Designing a minibinder against PilZ

A tryptophan sits on a strand of the target, PilZ, a pilus assembly protein from Pseudomonas marincola, amid a mix of greasy and charged side chains. A helical minibinder of 79 residues is modelled against this surface. None of these binders has been made or tested, so structures and binding outcomes alike are predictions.

Target sequence: MDERRQQNRYNTELQLEVYDLHSEEYLGRVVDLSSEGFMLFCNTEIAVDSIIAGRLKCAQTIEGLSDITFGAECLWSRPGADGQHGWAGFHIIDLAEEHEATLQALLKLH

Starting binder: SSEEARRRLIERGMRIISSKFTFWRELKRAAEGGDESAKREFEEFTEEFIREIEELLEEVKDVDEEKAEKLKKILKEVQ

Modelled complex:
């Protein structure tokens, strides 16, 4: 087992959420995060190969952390058993330079 | 150019497998809770996931030993 994943599991109590950047619609809760991408537990079907512009928000107030805006491509999507929720994996393809430090800080807490 | 395209496909495949491995762990946890629907979903996904890993491993094994070893470790855990 990867020791980094165990350290990140201690930090998984951070509640990270993704909103559509333009509509501000809630897309889902982050269940895994890395410097290259993330996975959402989401209320809507997200098309594979679609590109989103999103805002990553931490529900907890953390000193020195702000929201992150990004572009990401959906790599895979799978509906859940209940037909109302689903899972989707994303590759981050666009991240402003000023948000890189914030992402790295989140990865240390996550 | 065809070698570059092949390497890009392998990189994309590795990202997909890594992300789905996290999902697999979530499904496994849900299935251990005893819900029959969760158990069925876990079994179906696991069978699909194993085939997906094996397919990528076939593409990778003669190209990148480090990636091949990573896929083998995942495969061993999910089987």
């Amino acid at each position: 087992m990867d020791e980094r994943r165990q350290q990140n599991r201690y930090n998984t109590e951070l509640q990270l959420e993704v909103y559509d950047l333009h509509s501000e619609e809630y897309l889902g809760r982050v269940v895994d995060l890395s410097s290259e991408g993330f996975m959402l537990f989401c209320n809507t079907e997200i098309a594979v190969d679609s590109i989103i512009a999103g805002r990553l928000k931490c529900a907890q107030t953390i000193e020195g952390l702000s929201d992150i805006t990004f572009g990401a491509e959906c790599l895979w999507s799978r509906p859940g058993a209940d037909g109302q929720h689903g899972w989707a994996g994303f590759h981050i393809i666009d991240l402003a330079e000023e948000h890189e430090a914030t992402l790295q800080a989140l990865l240390k807490l996550h | 150019s065809s070698e570059e395209a092949r390497r890009r496909l392998i990189e994309r495949g590795m990202r997909i497998i890594s992300s789905k491995f996290t999902f697999w762990r979530e499904l496994k946890r849900a299935a251990e809770g005893g819900d029959e629907s969760a158990k069925r979903e876990f079994e179906e996904f696991t069978e699909e996931f194993i085939r997906e890993i094996e397919e990528l491993l076939e593409e990778v094994k003669d190209v990148d030993e480090e990636k091949a070893e990573k896929l083998k470790k995942i495969l061993k855990e999910v089987q």

The binder's first helix runs past the target's Leu75, Trp76 and Met39, and its second helix meets the target's Arg78. Replacements always refer to the binder. Each trial builds on, and is compared with, the current lead, initially the starting design.

1. Q: Up, down or flat: how do R15N and S19M affect predicted binding? A: Down. In the first helix, Arg15 loses its salt bridge to target Glu36 and hydrogen bond to His91, and Ser19 its hydrogen bond to Trp76. The binder shifts, with Asn15 bonding to target Glu13 and Met19 touching Arg29, Val31 and Phe41. The original polar contacts may help position the helix.

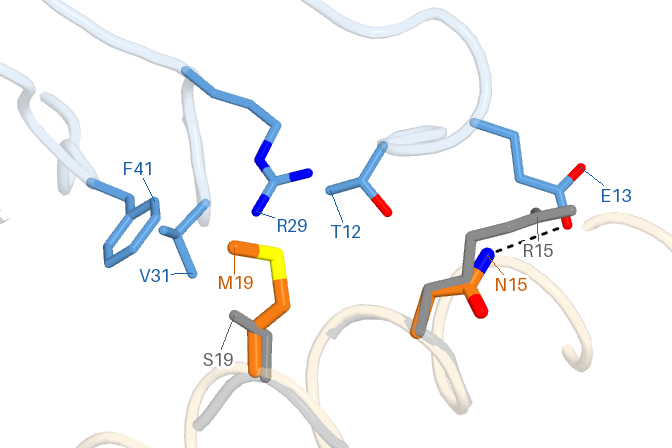
R15N and S19M near target Glu13, Arg29, Val31 and Phe41, with the old binder laid onto the new pose (old side chains gray, new orange, target blue). Dashes in these pictures mark polar contacts in a single prediction; the text follows the consensus of the predictions, so the two can differ.

2. Q: Would F23M with R29W hurt the binder's grip? A: No, predicted binding holds steady. Met23, in the first helix, keeps Phe23's contacts with target Met39, Trp76, Arg78 and Trp87, suggesting that a flexible hydrophobe can stand in for the ring. Binder position 29 makes no lasting contact either way. Small gains at binder Thr22 and Glu26 accompany the loss of Arg15's hydrogen bond. The lead is unchanged.

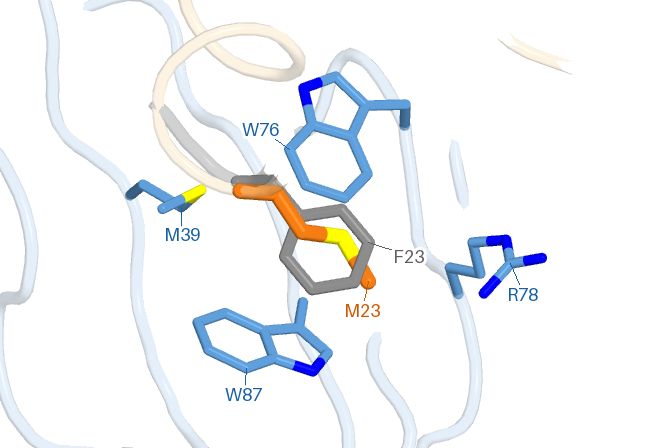
F23M beside target Met39, Trp76, Arg78 and Trp87.

3. Q: Is R12K with I16V an upgrade over the current lead? A: Yes, a predicted upgrade. Lys12 keeps the salt bridges to target Asp49 and Glu73 but gives up touching Leu75, which the smaller Val16 still reaches. Binder Arg15 loses its bridge to target Glu36. These contacts do not explain the gain, and neither replacement can claim it alone. Both are carried forward.

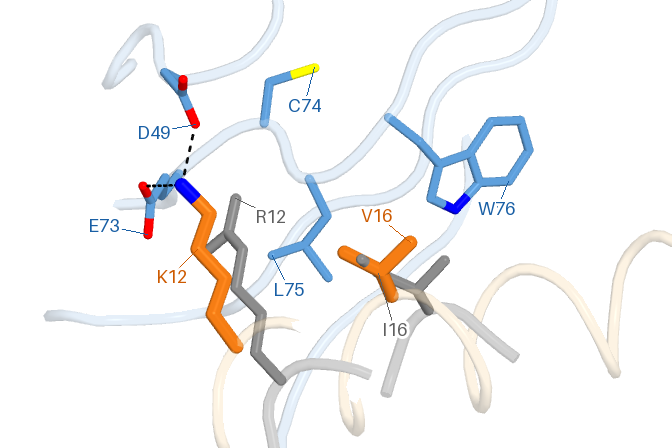
R12K and I16V with target Asp49, Glu73 and Leu75.

4. Q: Do L9R and R25Q compromise binding? A: No, predicted binding is intact. Neither first-helix position holds a steady contact with the target before or after, which probably explains the indifference. Neither replacement is kept.

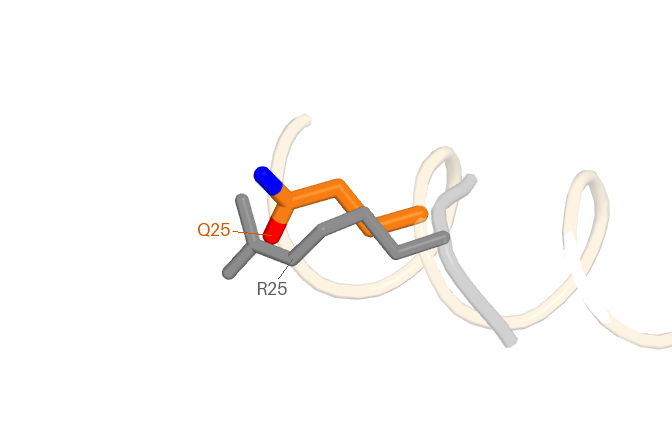
R25Q, with no target residue near enough to draw.

5. Q: Up, down or flat: what do R25Q and E41Q do to predicted binding? A: Flat. Position 25 remains out of contact. In the second helix, Glu41 grazes target Arg78, Pro79 and Trp87, and Gln41 does likewise, also brushing Gly80 and Ala81. The negative charge seems dispensable when size and polarity are preserved. The lead stays.

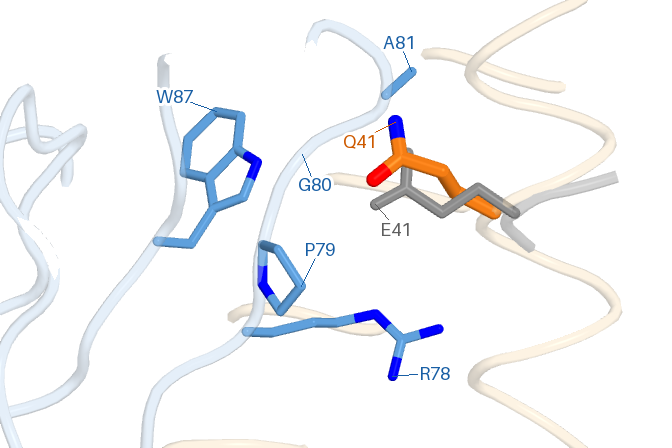
E41Q beside target Arg78, Pro79, Gly80, Ala81 and Trp87.

6. Q: Would S19M with F45Y weaken the binder's hold? A: Yes, predicted binding falls sharply. Ser19 hydrogen-bonds to target Trp76 in the lead, and second-helix Phe45 rests against Arg78, but the variant cannot be placed reliably. Both trials containing Met19 lose ground, hinting that a long side chain lacks room here, though Tyr45 may share the blame.

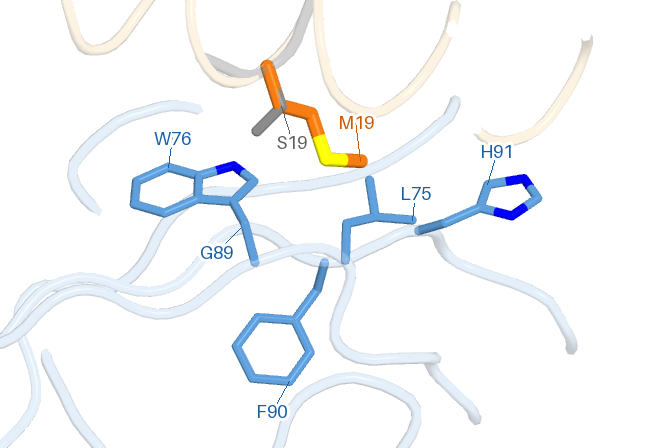
S19M near target Leu75, Trp76 and His91, with the variant laid onto the earlier design's pose.

7. Q: Does T22I with E48T improve on the current lead? A: No, it is a predicted downgrade. Ile22 touches target Asp32 as Thr22 does, but sets a purely greasy group beside an acid. In the second helix, Thr48 loses Glu48's salt bridge to target Arg78. Binder Glu41 picks up that bridge, apparently without making up the difference. Either replacement could be responsible.

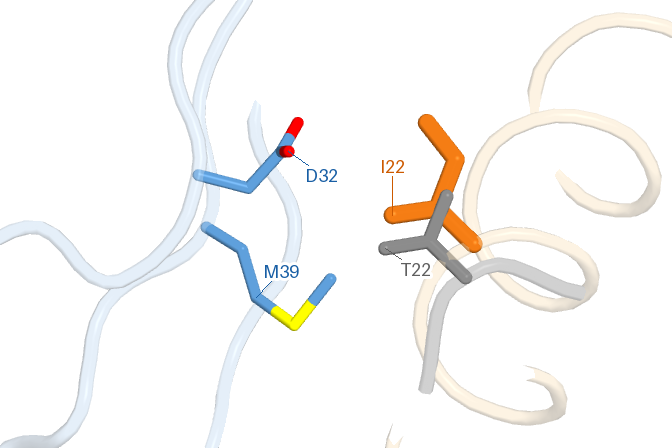
T22I beside target Asp32 and Met39.

8. Q: Is binding compromised by F23Y and F45I? A: Yes, severely, in the prediction. Tyr23 meets the same target residues as Phe23, Ile45 still touches Arg78, and binder Glu41 gains a salt bridge to Arg78, so the contacts leave the drop unexplained. Burying a hydroxyl at 23 may be costly, or isoleucine may cover the arginine less well than a flat ring.

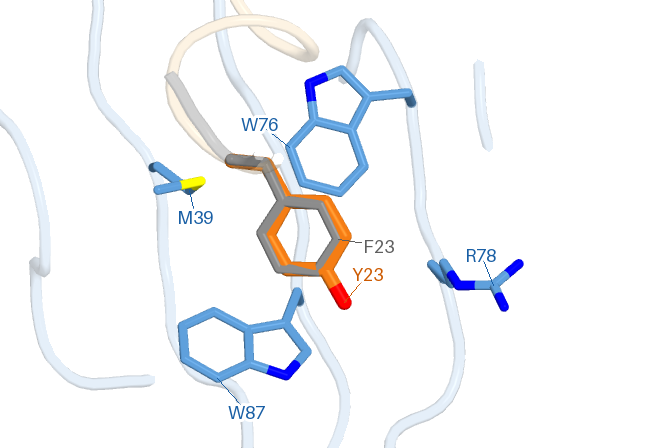
F23Y among target Met39, Trp76, Arg78 and Trp87.

9. Q: Up, down or flat: where do F23Y and E41Y take predicted binding? A: Far down. Phe23's hydrophobic contacts and Glu41's light touch give way to a model with no dependable placement. Tyr23 again accompanies a large loss, which casts suspicion on its hydroxyl, although a bulky ring at 41 could also interfere.

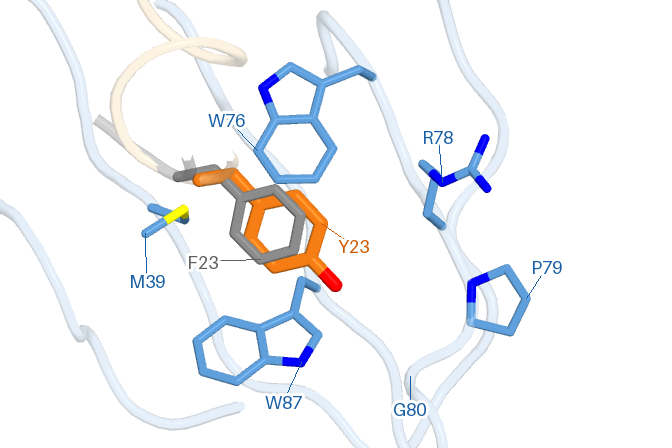
F23Y with target Met39, Trp76, Arg78 and Trp87.

10. Q: Would R25Q with E26M hurt the binder's grip? A: No, it is predicted to improve it. Glu26, in the first helix, has no steady partner, whereas Met26 lies against target Val31, Met39 and Trp87. Binder Thr22 also gains contact with Met39. Gln25 stays out of contact and appeared in two neutral trials, so the likelier cause is methionine covering this greasy patch. Both replacements join the lead.

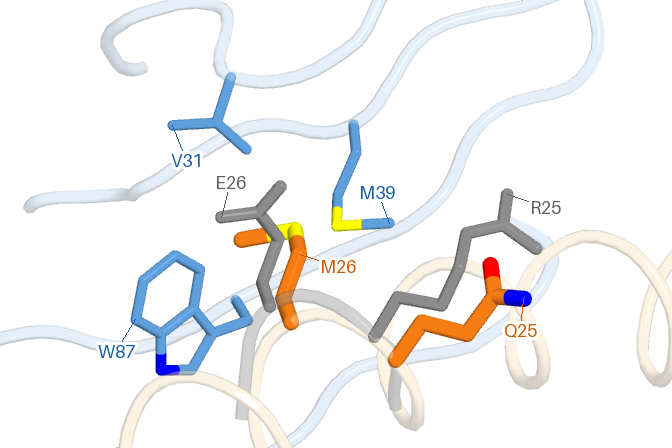
E26M and R25Q, with target Val31, Met39 and Trp87.

11. Q: Is R15S with F23Q an upgrade over the current lead? A: No, it is a large predicted downgrade. Ser15 loses Arg15's contact with target Leu75 and hydrogen bond to His91. Gln23 retains only Trp76 among Phe23's partners, and the binder sits differently. Serine is probably too short, and glutamine too polar for its surroundings.

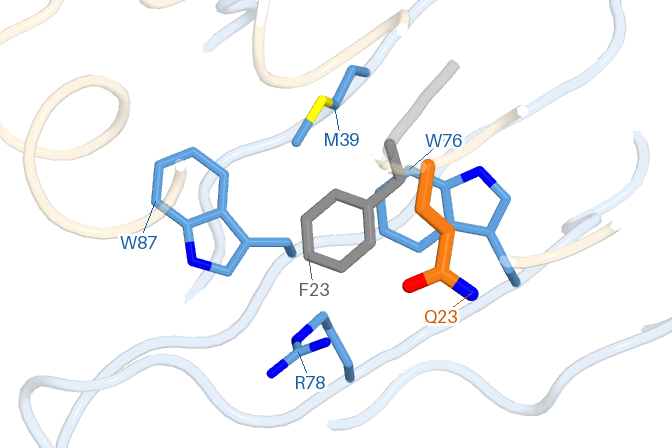
F23Q with target Met39, Trp76, Arg78 and Trp87.

12. Q: Do F23P and E58A compromise binding? A: Yes, predicted binding suffers badly. Pro23 touches only target Trp76, and the binder is repositioned. Second-helix position 58 has no steady contact either way. Proline is the likelier culprit, since it removes the large hydrophobe and tends to disrupt a helix.

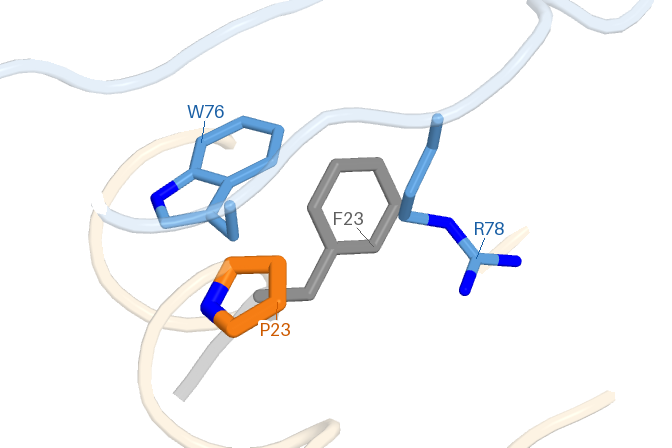
F23P near target Trp76 and Arg78, with the old binder laid onto the new pose.

13. Q: Up, down or flat: how does predicted binding respond to E11D and E41M? A: Steeply down. First-helix position 11 stays clear of the target. Met41 presses against target Gly80 and Trp87, which Glu41 only skims, while binder Met26 loses Trp87. The methionines may compete for that ring, and aspartate may weaken the helix, but the contacts hardly explain so large a fall.

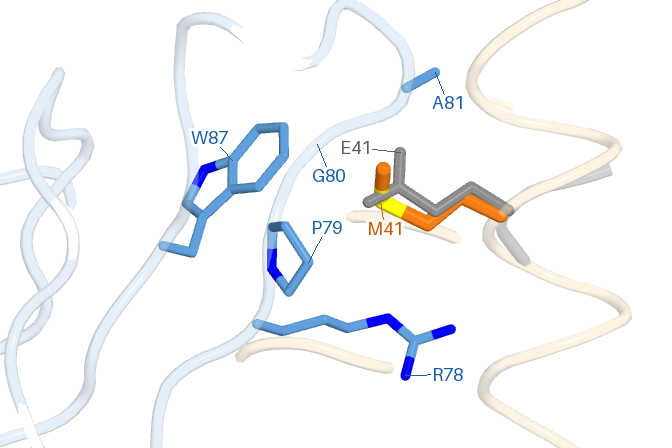
E41M near target Gly80 and Trp87, with the old binder laid onto the new pose.

14. Q: Would F23E with E41D loosen the binder's hold? A: Yes, greatly, according to the prediction. The model finds no convincing arrangement to replace the lead's contacts. Glu23 would put a charge between target Met39, Trp76 and Trp87, a cost that nearby Arg78 may not repay. The effect of shortening Glu41 cannot be separated out.

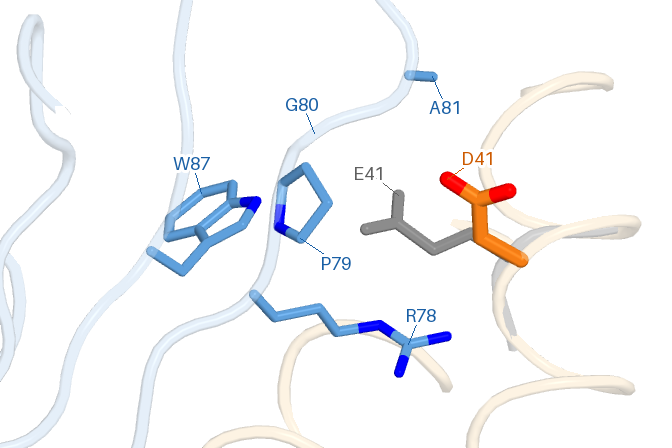
E41D near target Arg78, Pro79 and Trp87, with the variant laid onto the earlier design's pose.

15. Q: Does E41R with E44W improve on the current lead? A: No, it is a steep predicted downgrade. Both second-helix glutamates only brush target Arg78, yet the variant has no trustworthy docking position. Removing both acids and adding a positive charge may repel that arginine, and the larger side chains may crowd the neighbouring loop.

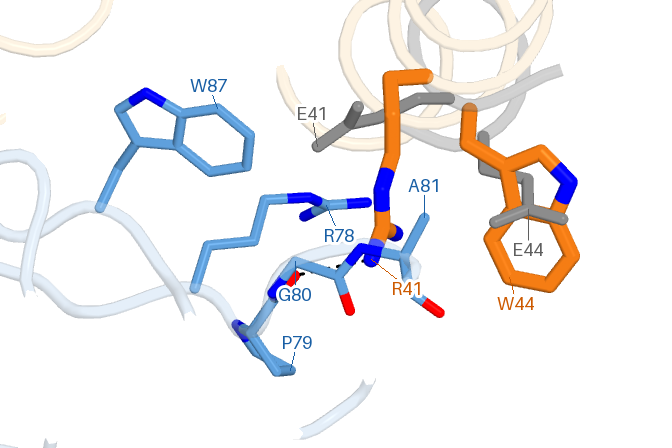
E41R and E44W near target Arg78, Pro79, Gly80, Ala81 and Trp87.

16. Q: Is binding compromised by M26W and F45W? A: Yes, it is predicted to weaken. Trp26 keeps target Trp87 but loses Val31 and Met39, and binder Thr22 also loses Met39. Trp45 adds target Trp76 to its Arg78 contact without rescuing the design. A rigid ring at 26 may fit the patch less closely than methionine, though neither replacement is tried alone.

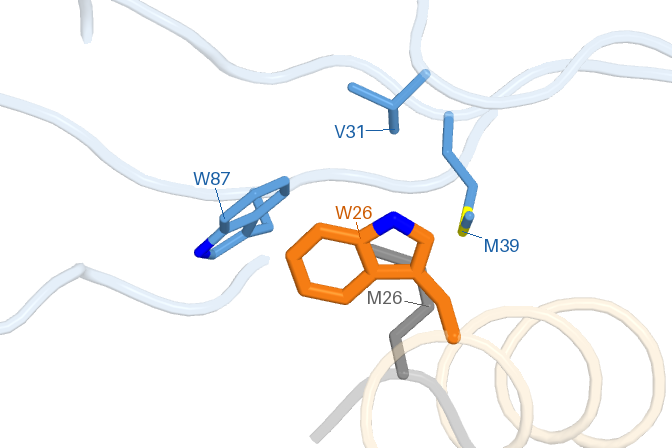
M26W with target Val31, Met39 and Trp87.

The best design is the lead from trial 10, carrying R12K, I16V, R25Q and E26M. Its modelled interface is confident, and it is predicted to bind far better than the starting design.

Final binder: SSEEARRRLIEKGMRVISSKFTFWQMLKRAAEGGDESAKREFEEFTEEFIREIEELLEEVKDVDEEKAEKLKKILKEVQ

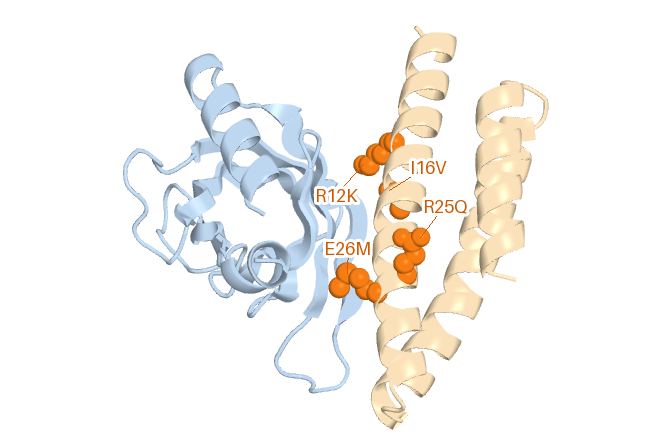
The final complex, with the target pale blue, the binder pale orange and side chains that differ from the start as orange spheres.

What does this target want? The predictions favor a hydrophobic centre: phenylalanine, or perhaps methionine, at binder position 23 against target Met39, Trp76, Arg78 and Trp87, and methionine at 26 over Val31, Met39 and Trp87. Along the same helix, they favor Lys12 paired with target Asp49 and Glu73, Arg15 reaching His91, Val16 on Leu75, a small Ser19 bonded to Trp76, Lys20 against that tryptophan, and Thr22 beside Met39. From the second helix, Phe45 and Glu48 supply a flat face and an opposite charge for target Arg78.

The predictions disfavor polar groups or proline at 23, short side chains at 15, methionine at 19, tryptophan at 26, and departures from Phe45 or from glutamate or glutamine at 41. Because replacements come in pairs, each of these preferences is an inference.